The starting design is a nanobody (VHH) modelled against an acyl carrier protein from Flavobacteriaceae.

Target sequence: MPEKNIQEIIQASFTKILGHDDFELKNETTAKDIDGWDSITHMMIINDIEEKLGIKFKLMDLMGLKNIEDLNHIISSKLG

Starting nanobody: EVQLVESGGGLVQAGGSLRLSCVASGITIEGDLLAWYRQPPGNERDWVATIDDEGTAYADSVKGRFTVSRDNAKNTLYLQMNSLEPEDTATYYCWDMQRNIWGQGTLVTVSS

Predicted structure:
């Protein structure tokens, strides 16, 4: 899957779960940068990405996830 | 029907222990990403612990005192809570994070 298409899917998952699009997903973006992104919505976003991309995140993946750069790296590794 | 049902909450003195259970029906929790959250009175739900088939993770505030585990044969998630403090007072919820299904909660009250 092309990287642009993956980024669009990630953006759509955030927008869907958070209910707004008032954010920018830069590599350094973290939960504190986006209204409504907390530990619960975090996992709802992850689940939505899993469904759209057909991948499955493991606990170890999530423990290392601090920002959007980390998310992109994990997704790339799972799509391989 | 699909549900998660917590039990094992109650009143306990500081320094005491409780074991919470979360029994799943209508789904099989084996292989799922499962969590415990807690909601202190008048506050939002806070993450406590997470488990999957490869490992566990804990909030800093409970490390060394709480242990999450599961019994796939009983379709049950557990939370062993030791060295309880008044700050641990909350309603505890289990969450099947993979399916986005919550239990109704069980109240834990820790008195000093």
């Amino acid at each position: 899957m092309p990287e642009k298409n993956i980024q669009e899917i990630i953006q759509a998952s955030f927008t869907k779960i958070l209910g707004h699009d008032d954010f920018e997903l830069k590599n350094e973006t973290t939960a504190k940068d986006i209204d409504g992104w907390d530990s619960i919505t975090h996992m709802m976003i992850i689940n939505d990405i899993e469904e759209k991309l057909g991948i499955k995140f493991k606990l170890m993946d999530l423990m290392g996830l601090k920002n959007i750069e980390d998310l992109n790296h994990i997704i790339s590794s799972k799509l391989g | 029907e699909v549900q998660l049902v917590e039990s094992g909450g109650g009143l306990v003195q500081a320094g005491g222990s409780l074991r919470l259970s979360c029994v799943a029906s209508g789904i099989t929790i084996e292989g799922d990403l499962l969590a415990w959250y807690r909601q202190p009175p008048g506050n939002e739900r806070d993450w406590v612990a997470t488990i999957d088939d490869e490992g566990t993770a804990y909030a800093d505030s409970v490390k060394g005192r709480f242990t999450v585990s599961r019994d796939n044969a009983k379709n049950t998630l557990y939370l062993q809570m030791n060295s309880l403090e008044p700050e641990d007072t909350a309603t505890y919820y289990c969450w099947d994070m993979q399916r986005n299904i919550w239990g109704q909660g069980t109240l834990v009250t820790v008195s000093s």

Numbering runs sequentially along each chain, not by an antibody scheme. The binder's framework residues Y37, R45 and W102 gather around target I40, and Y37 also hydrogen-bonds to target S39. From CDR3, W95 and M97 rest on M43 in the same target helix. L33 in CDR1 and T50, D52 and A57 in CDR2 surround target L59, while polar contacts reach target N47, E50, K56 and K58.

All structures and changes in binding here come from computation, not experiment. Each trial starts from the best design so far and is compared with it.

## Trial 1: L33E + D52N + N100H

Binder L33 and D52 both lie against target L59, with D52 also hydrogen-bonding to its backbone, while N100 only grazes target M44. Replacing all three gives a large predicted loss, and the variant cannot be placed reliably. A charge beside the nonpolar L59 could be costly, as could altering the backbone bond, but the effects cannot be separated.

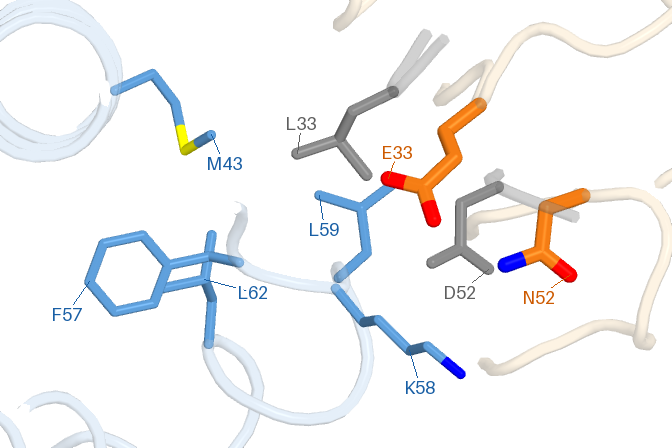
L33E + D52N near target M43, K58, L59 and L62, with old side chains gray, new ones orange and target residues blue. Throughout, dashed lines are the polar contacts of just the one model drawn; the discussion ignores those that don't recur across predictions.

## Trial 2: D53Q

In CDR2, D53 forms a salt bridge with target K58. With neutral glutamine there, predicted affinity decreases. The pose is too uncertain to read new contacts from, so lost charge pairing is only a plausible explanation.

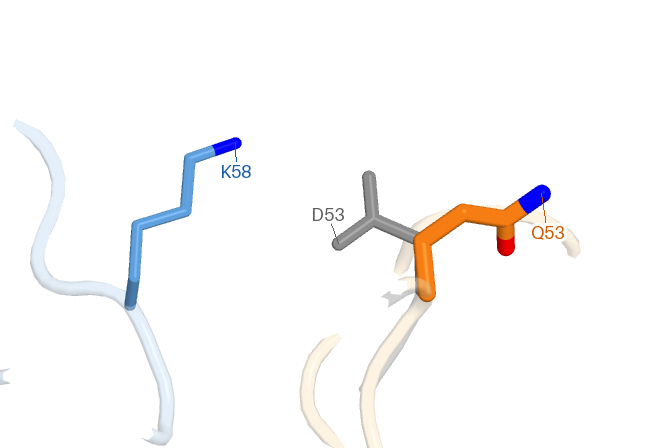
D53Q beside target K58.

## Trial 3: G55A

G55, also in CDR2, makes only glancing contact with target L59. The alanine variant is a better predicted binder, and G55A is carried forward. Its methyl group meets target M60, and binder L33 gains contact with target M43, although the salt bridge from D53 to target K58 disappears. Extra nonpolar contact probably helps, and alanine may also steady the loop, since it allows fewer backbone conformations than glycine.

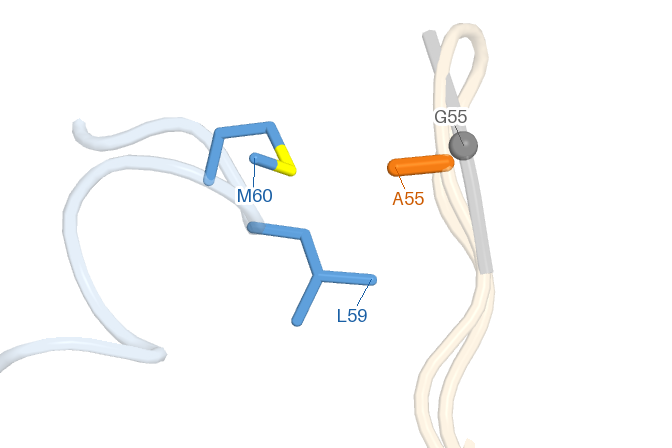
G55A with target L59 and M60.

## Trial 4: M97T

M97 in CDR3 leans on target M43 and makes a backbone hydrogen bond to target N47. Threonine brings a predicted gain and is kept. Both contacts persist, while binder Q98 loses its hydrogen bond to target E50, so the contacts do not explain the gain. Threonine branches at its beta carbon, next to the backbone, which may hold the loop in a suitable shape.

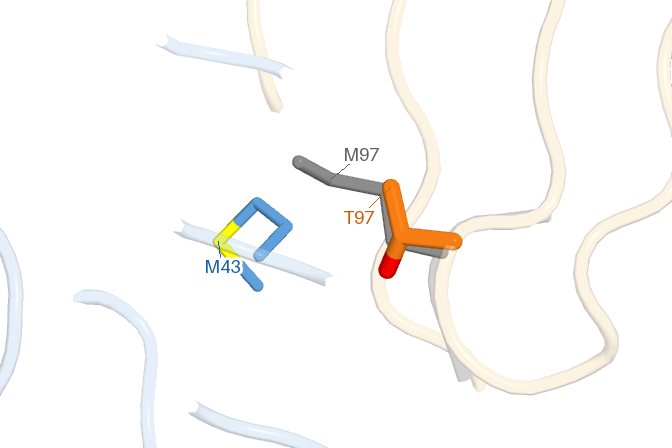
M97T against target M43.

## Trial 5: A57V

The binder's A57 touches target L59 and M63. Valine leaves predicted affinity about the same, so alanine stays. V57 meets the same partners, while binder A55 loses a contact with L59. The added bulk seems to be accommodated without reaching anything new.

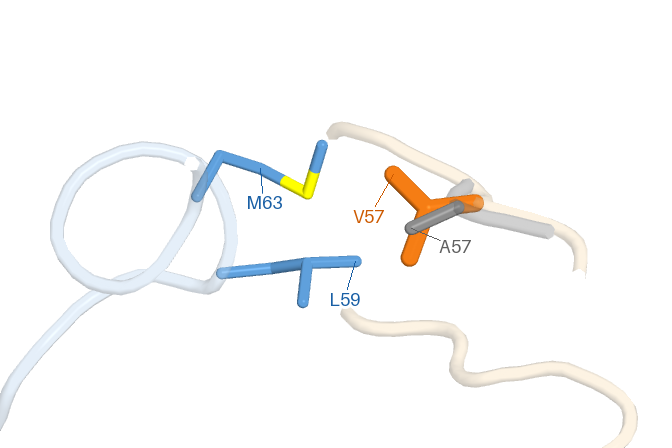
A57V beside target L59 and M63.

## Trial 6: T97L

Binder T97 contacts target M43 and holds the backbone bond to target N47. With leucine, the design is expected to be a weaker binder. L97 still meets M43 but loses that bond, and binder L33 leaves M43, though Q98 regains its bond to target E50. Leucine branches farther from the backbone than threonine and may support the loop less well, despite being more hydrophobic.

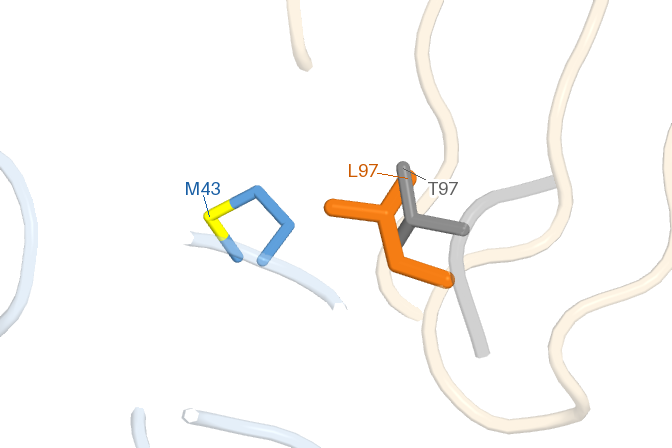
T97L against target M43.

## Trial 7: E54D

In the best design so far, E54 of CDR2 lies along target K58 and forms a salt bridge with it. Shortening it to aspartate makes no clear difference to predicted binding, and E54 remains. D54 keeps the salt bridge without the packing, suggesting that side-chain length matters little here while the charges still meet.

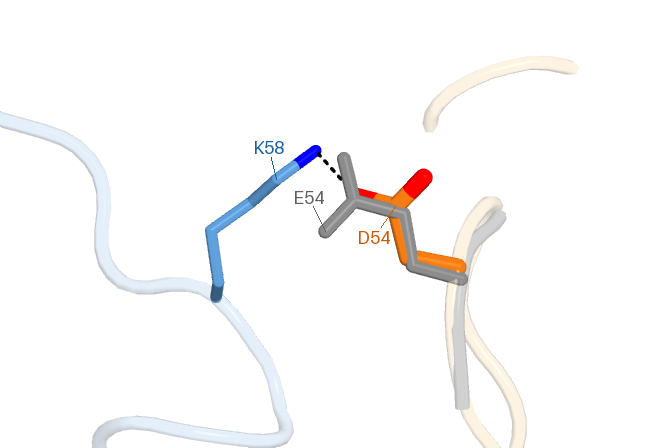
E54D beside target K58.

## Trial 8: E30S + L33M + T97I

E30 in CDR1 has no consistent partner on the target. Binder L33 touches target M43 and L59, and T97 engages target M43 and N47. Predicted affinity increases, and all three replacements are carried forward.

S30 still makes no stable contact. M33 now lies against target K58, L59 and L62, while I97 preserves the M43 contact and the backbone bond to N47. Flexible methionine may fit better around L59, and isoleucine offers beta branching with more nonpolar surface, but no single replacement can be credited.

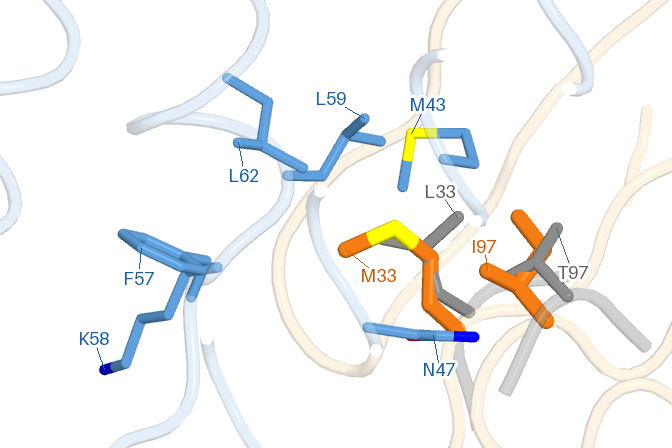
L33M + T97I among target M43, N47, K58, L59 and L62.

## Trial 9: I97M

Binder I97, which sits on target M43 and bonds to N47, returns to the original methionine. The result is a poorer predicted binder. M97 keeps the M43 contact but loses the backbone bond, and hydrogen bonds gained by binder Y37 and Q98 apparently do not compensate. This isolates an advantage of isoleucine over methionine, consistent with a preference for beta branching.

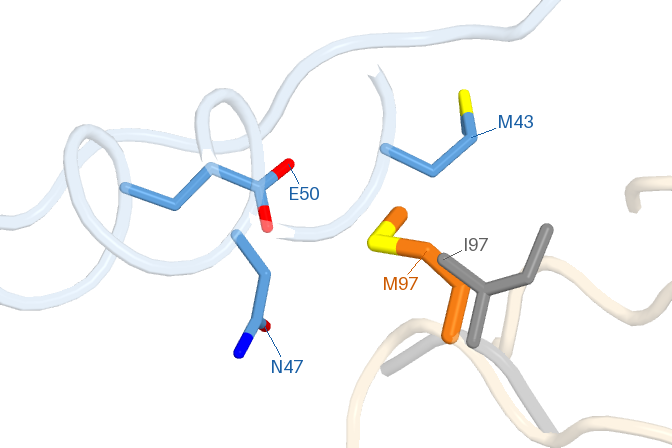
I97M with target M43, N47 and E50.

## Trial 10: A57Y

Tyrosine replaces the binder's A57, whose methyl group meets target L59 and M63. By the model, this design is far less likely to bind, and no dependable pose emerges. Since valine is tolerated, the likely problem is that an aromatic ring exceeds the available room.

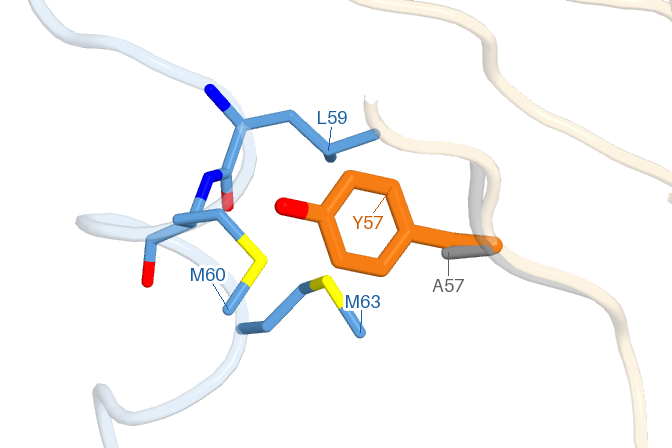
A57Y laid onto the earlier design's pose, with target L59, M60 and M63.

## Trial 11: D52V

Binder D52 both touches target L59 and hydrogen-bonds to its backbone. Predicted affinity decreases sharply with valine, and the binder's placement becomes uncertain. Valine's side chain cannot accept a hydrogen bond, so it may leave a target backbone group shielded from water with no partner.

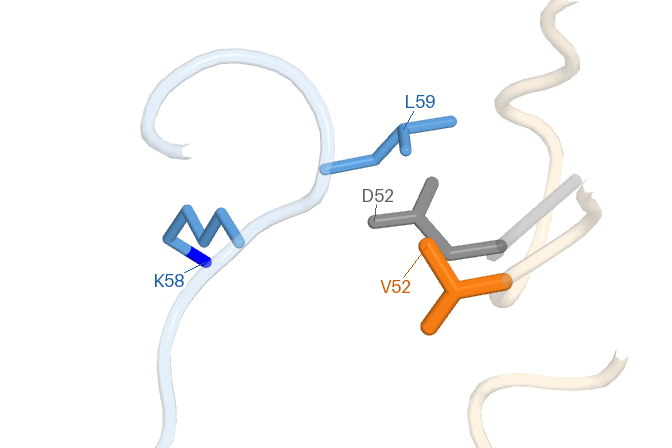
D52V beside target K58 and L59.

## Trial 12: M33T + I51F + D52L

Binder M33 covers target K58, L59 and L62, I51 just brushes L59, and D52 bonds to the L59 backbone. Together the replacements produce a large predicted loss.

T33 only skims target M43, F51 has no regular contact, and L52 rests on K58 and L59 without the hydrogen bond. Binder E54 and A55 also lose their hold on target K58 and M60, respectively. The result fits a need for aspartate at 52, although the other replacements may contribute.

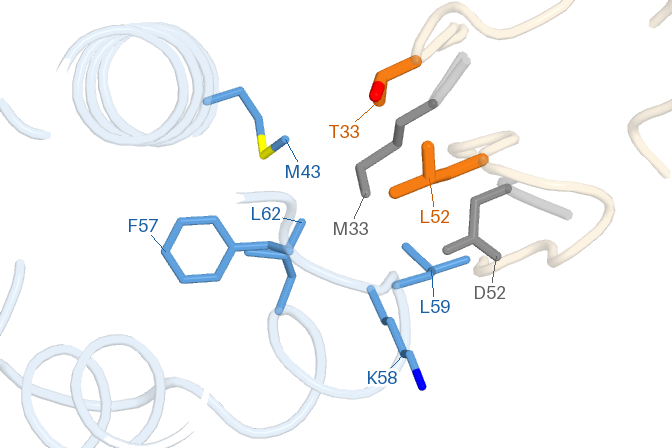
M33T + D52L among target M43, K58, L59 and L62.

## Trial 13: I51V

I51 in CDR2 is only marginally in contact with target L59. The valine variant is expected to bind about equally well and is not adopted. V51 is just as peripheral, which probably explains the tolerance, even though binder A55 and A57 lose contacts with L59.

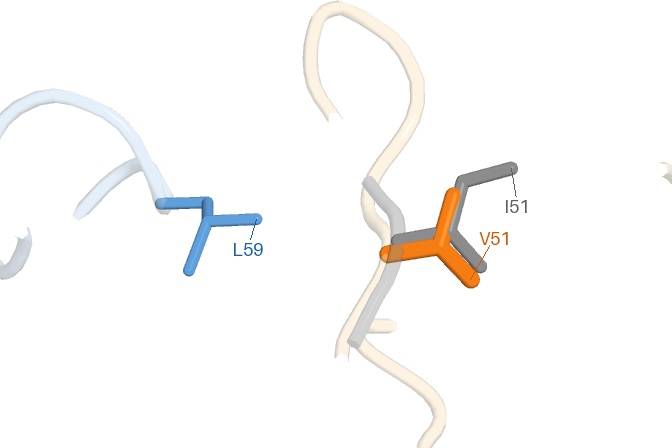
I51V near target L59.

## Trial 14: G31S

G31 in CDR1 makes a backbone hydrogen bond to target K56. Serine yields neither a predicted gain nor a loss, so glycine stays. S31 scarcely reaches K56, and binder A55 loses contact with target L59. The bond to K56 therefore appears dispensable.

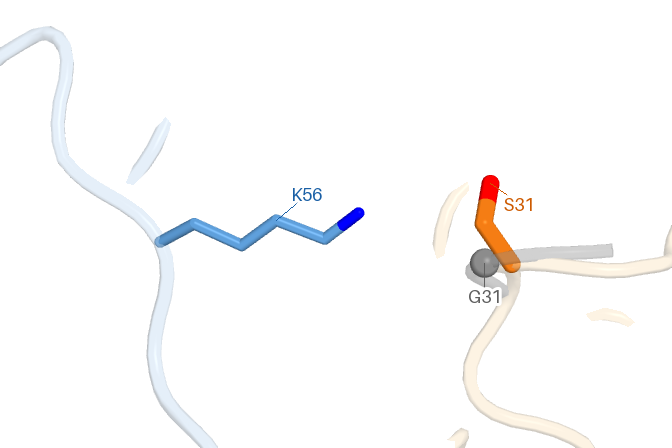
G31S beside target K56.

## Trial 15: I97K

Lysine takes the place of binder I97, with its packing on target M43 and backbone bond to N47. This design is less likely to bind, by the model. Yet K97 keeps both contacts, adds packing and another hydrogen bond with N47, and forms a salt bridge with target E50.

Meanwhile, binder W95 loses contact with target I40 and M44, and Y37 shifts its hydrogen bond to the backbone of target S39. The new polar contacts may not repay the disturbed packing and the cost of restraining a flexible, charged side chain.

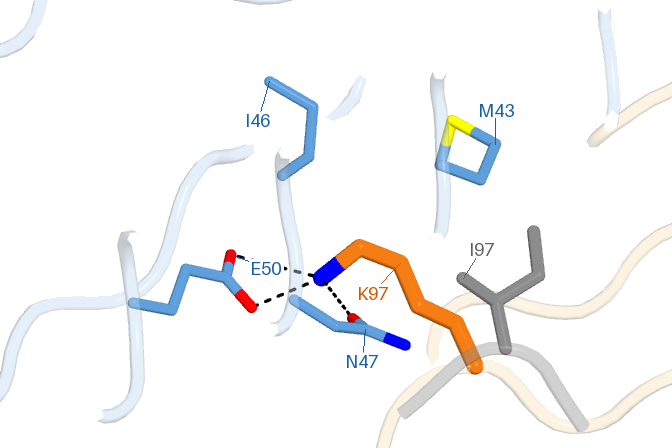
I97K with target M43, I46, N47 and E50.

## Trial 16: Q98R

In the best design so far, Q98 of CDR3 only lightly touches target N47, E50 and K56. The arginine variant is expected to be a stronger binder, and Q98R is kept.

R98 forms a salt bridge with E50, lies against K56 and hydrogen-bonds to the backbone of target F57. Binder Y37 gains a bond to the target S39 backbone, while G31 loses its bond to K56 and M33 its contact with target K58. Arginine's reach and charged, hydrogen-donating tip probably let it engage the target's helix and loop together.

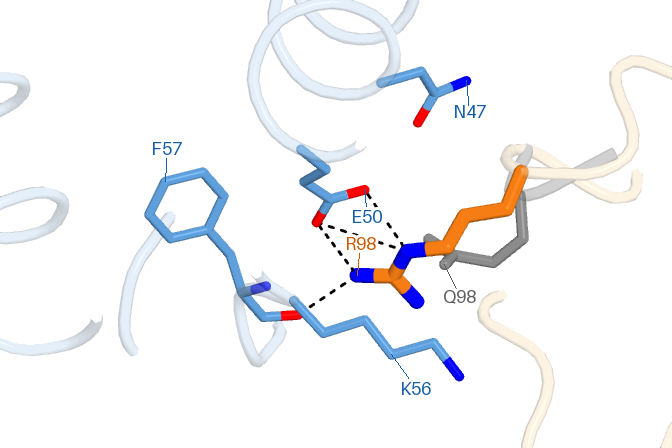
Q98R among target N47, E50, K56 and F57.

## Trial 17: I97M

Methionine again replaces binder I97, which still contacts target M43 and N47 but now neighbours R98. The variant is a much poorer predicted binder. M97 retains both the packing and the backbone bond, so losing that bond cannot be the general reason methionine fares worse. Binder R98 leaves target K56 and Y37 loses a bond to target S39, while M33 and R45 gain contacts. A less well organized CDR3 is plausible, but these shifts do not clearly explain so large a loss.

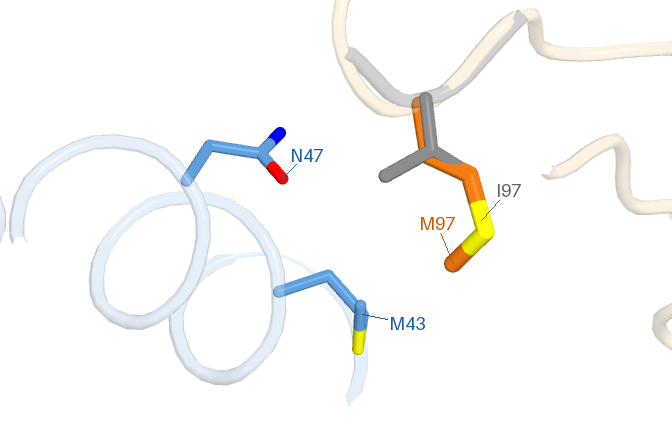
I97M beside target M43 and N47.

## Trial 18: A57G

Glycine removes the methyl group with which binder A57 meets target L59 and M63. Predicted affinity is essentially unchanged, and alanine is retained. G57 hardly reaches either residue, while binder R45 gains contact with target I40. Taken with valine and tyrosine, this suggests that staying small matters more here than packing.

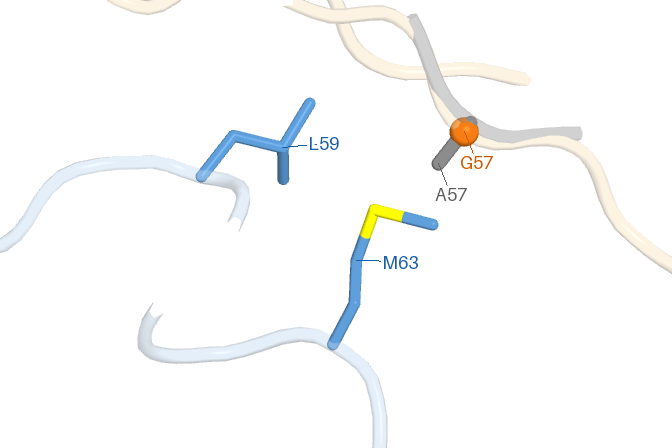
A57G beside target L59 and M63.

## The overall best design

The best design comes from trial 16 and carries E30S + L33M + G55A + M97I + Q98R. It is a far better predicted binder than the starting nanobody.

Final sequence: EVQLVESGGGLVQAGGSLRLSCVASGITISGDMLAWYRQPPGNERDWVATIDDEATAYADSVKGRFTVSRDNAKNTLYLQMNSLEPEDTATYYCWDIRRNIWGQGTLVTVSS

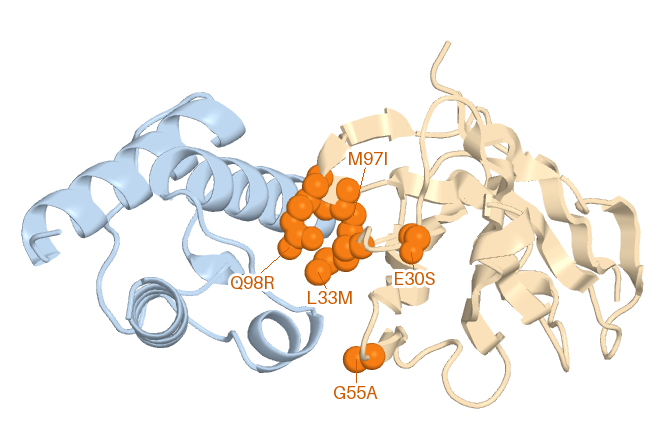
The whole final complex, with the target pale blue, the binder pale orange and side chains that differ from the start as orange spheres.

The predictions favor a binder that covers two nonpolar patches and pairs with the polar groups beside them. Around target I40, M43 and M44, the binder's aromatic Y37, W95 and W102 supply packing, though none is tested by replacement. Beside target M43, binder position 97 does best with a beta-branched residue, isoleucine or threonine. Arginine is favored at 98, where it reaches target E50, K56 and the F57 backbone.

Around target L59, the predictions favor aspartate at binder position 52 to bond with the backbone, alanine at 55 against target M60, and a small residue at 57. Binder T50 and M33 complete the packing, though methionine's own benefit is not isolated. Either acidic residue at 54 can pair with target K58.

The changes to avoid, by the model, are a nonpolar residue at binder position 52, a large ring at 57, and methionine, leucine or lysine at 97. Glutamine at 53 is also unfavorable in the starting design, while glutamate and threonine at 33 are suspect only from combined replacements.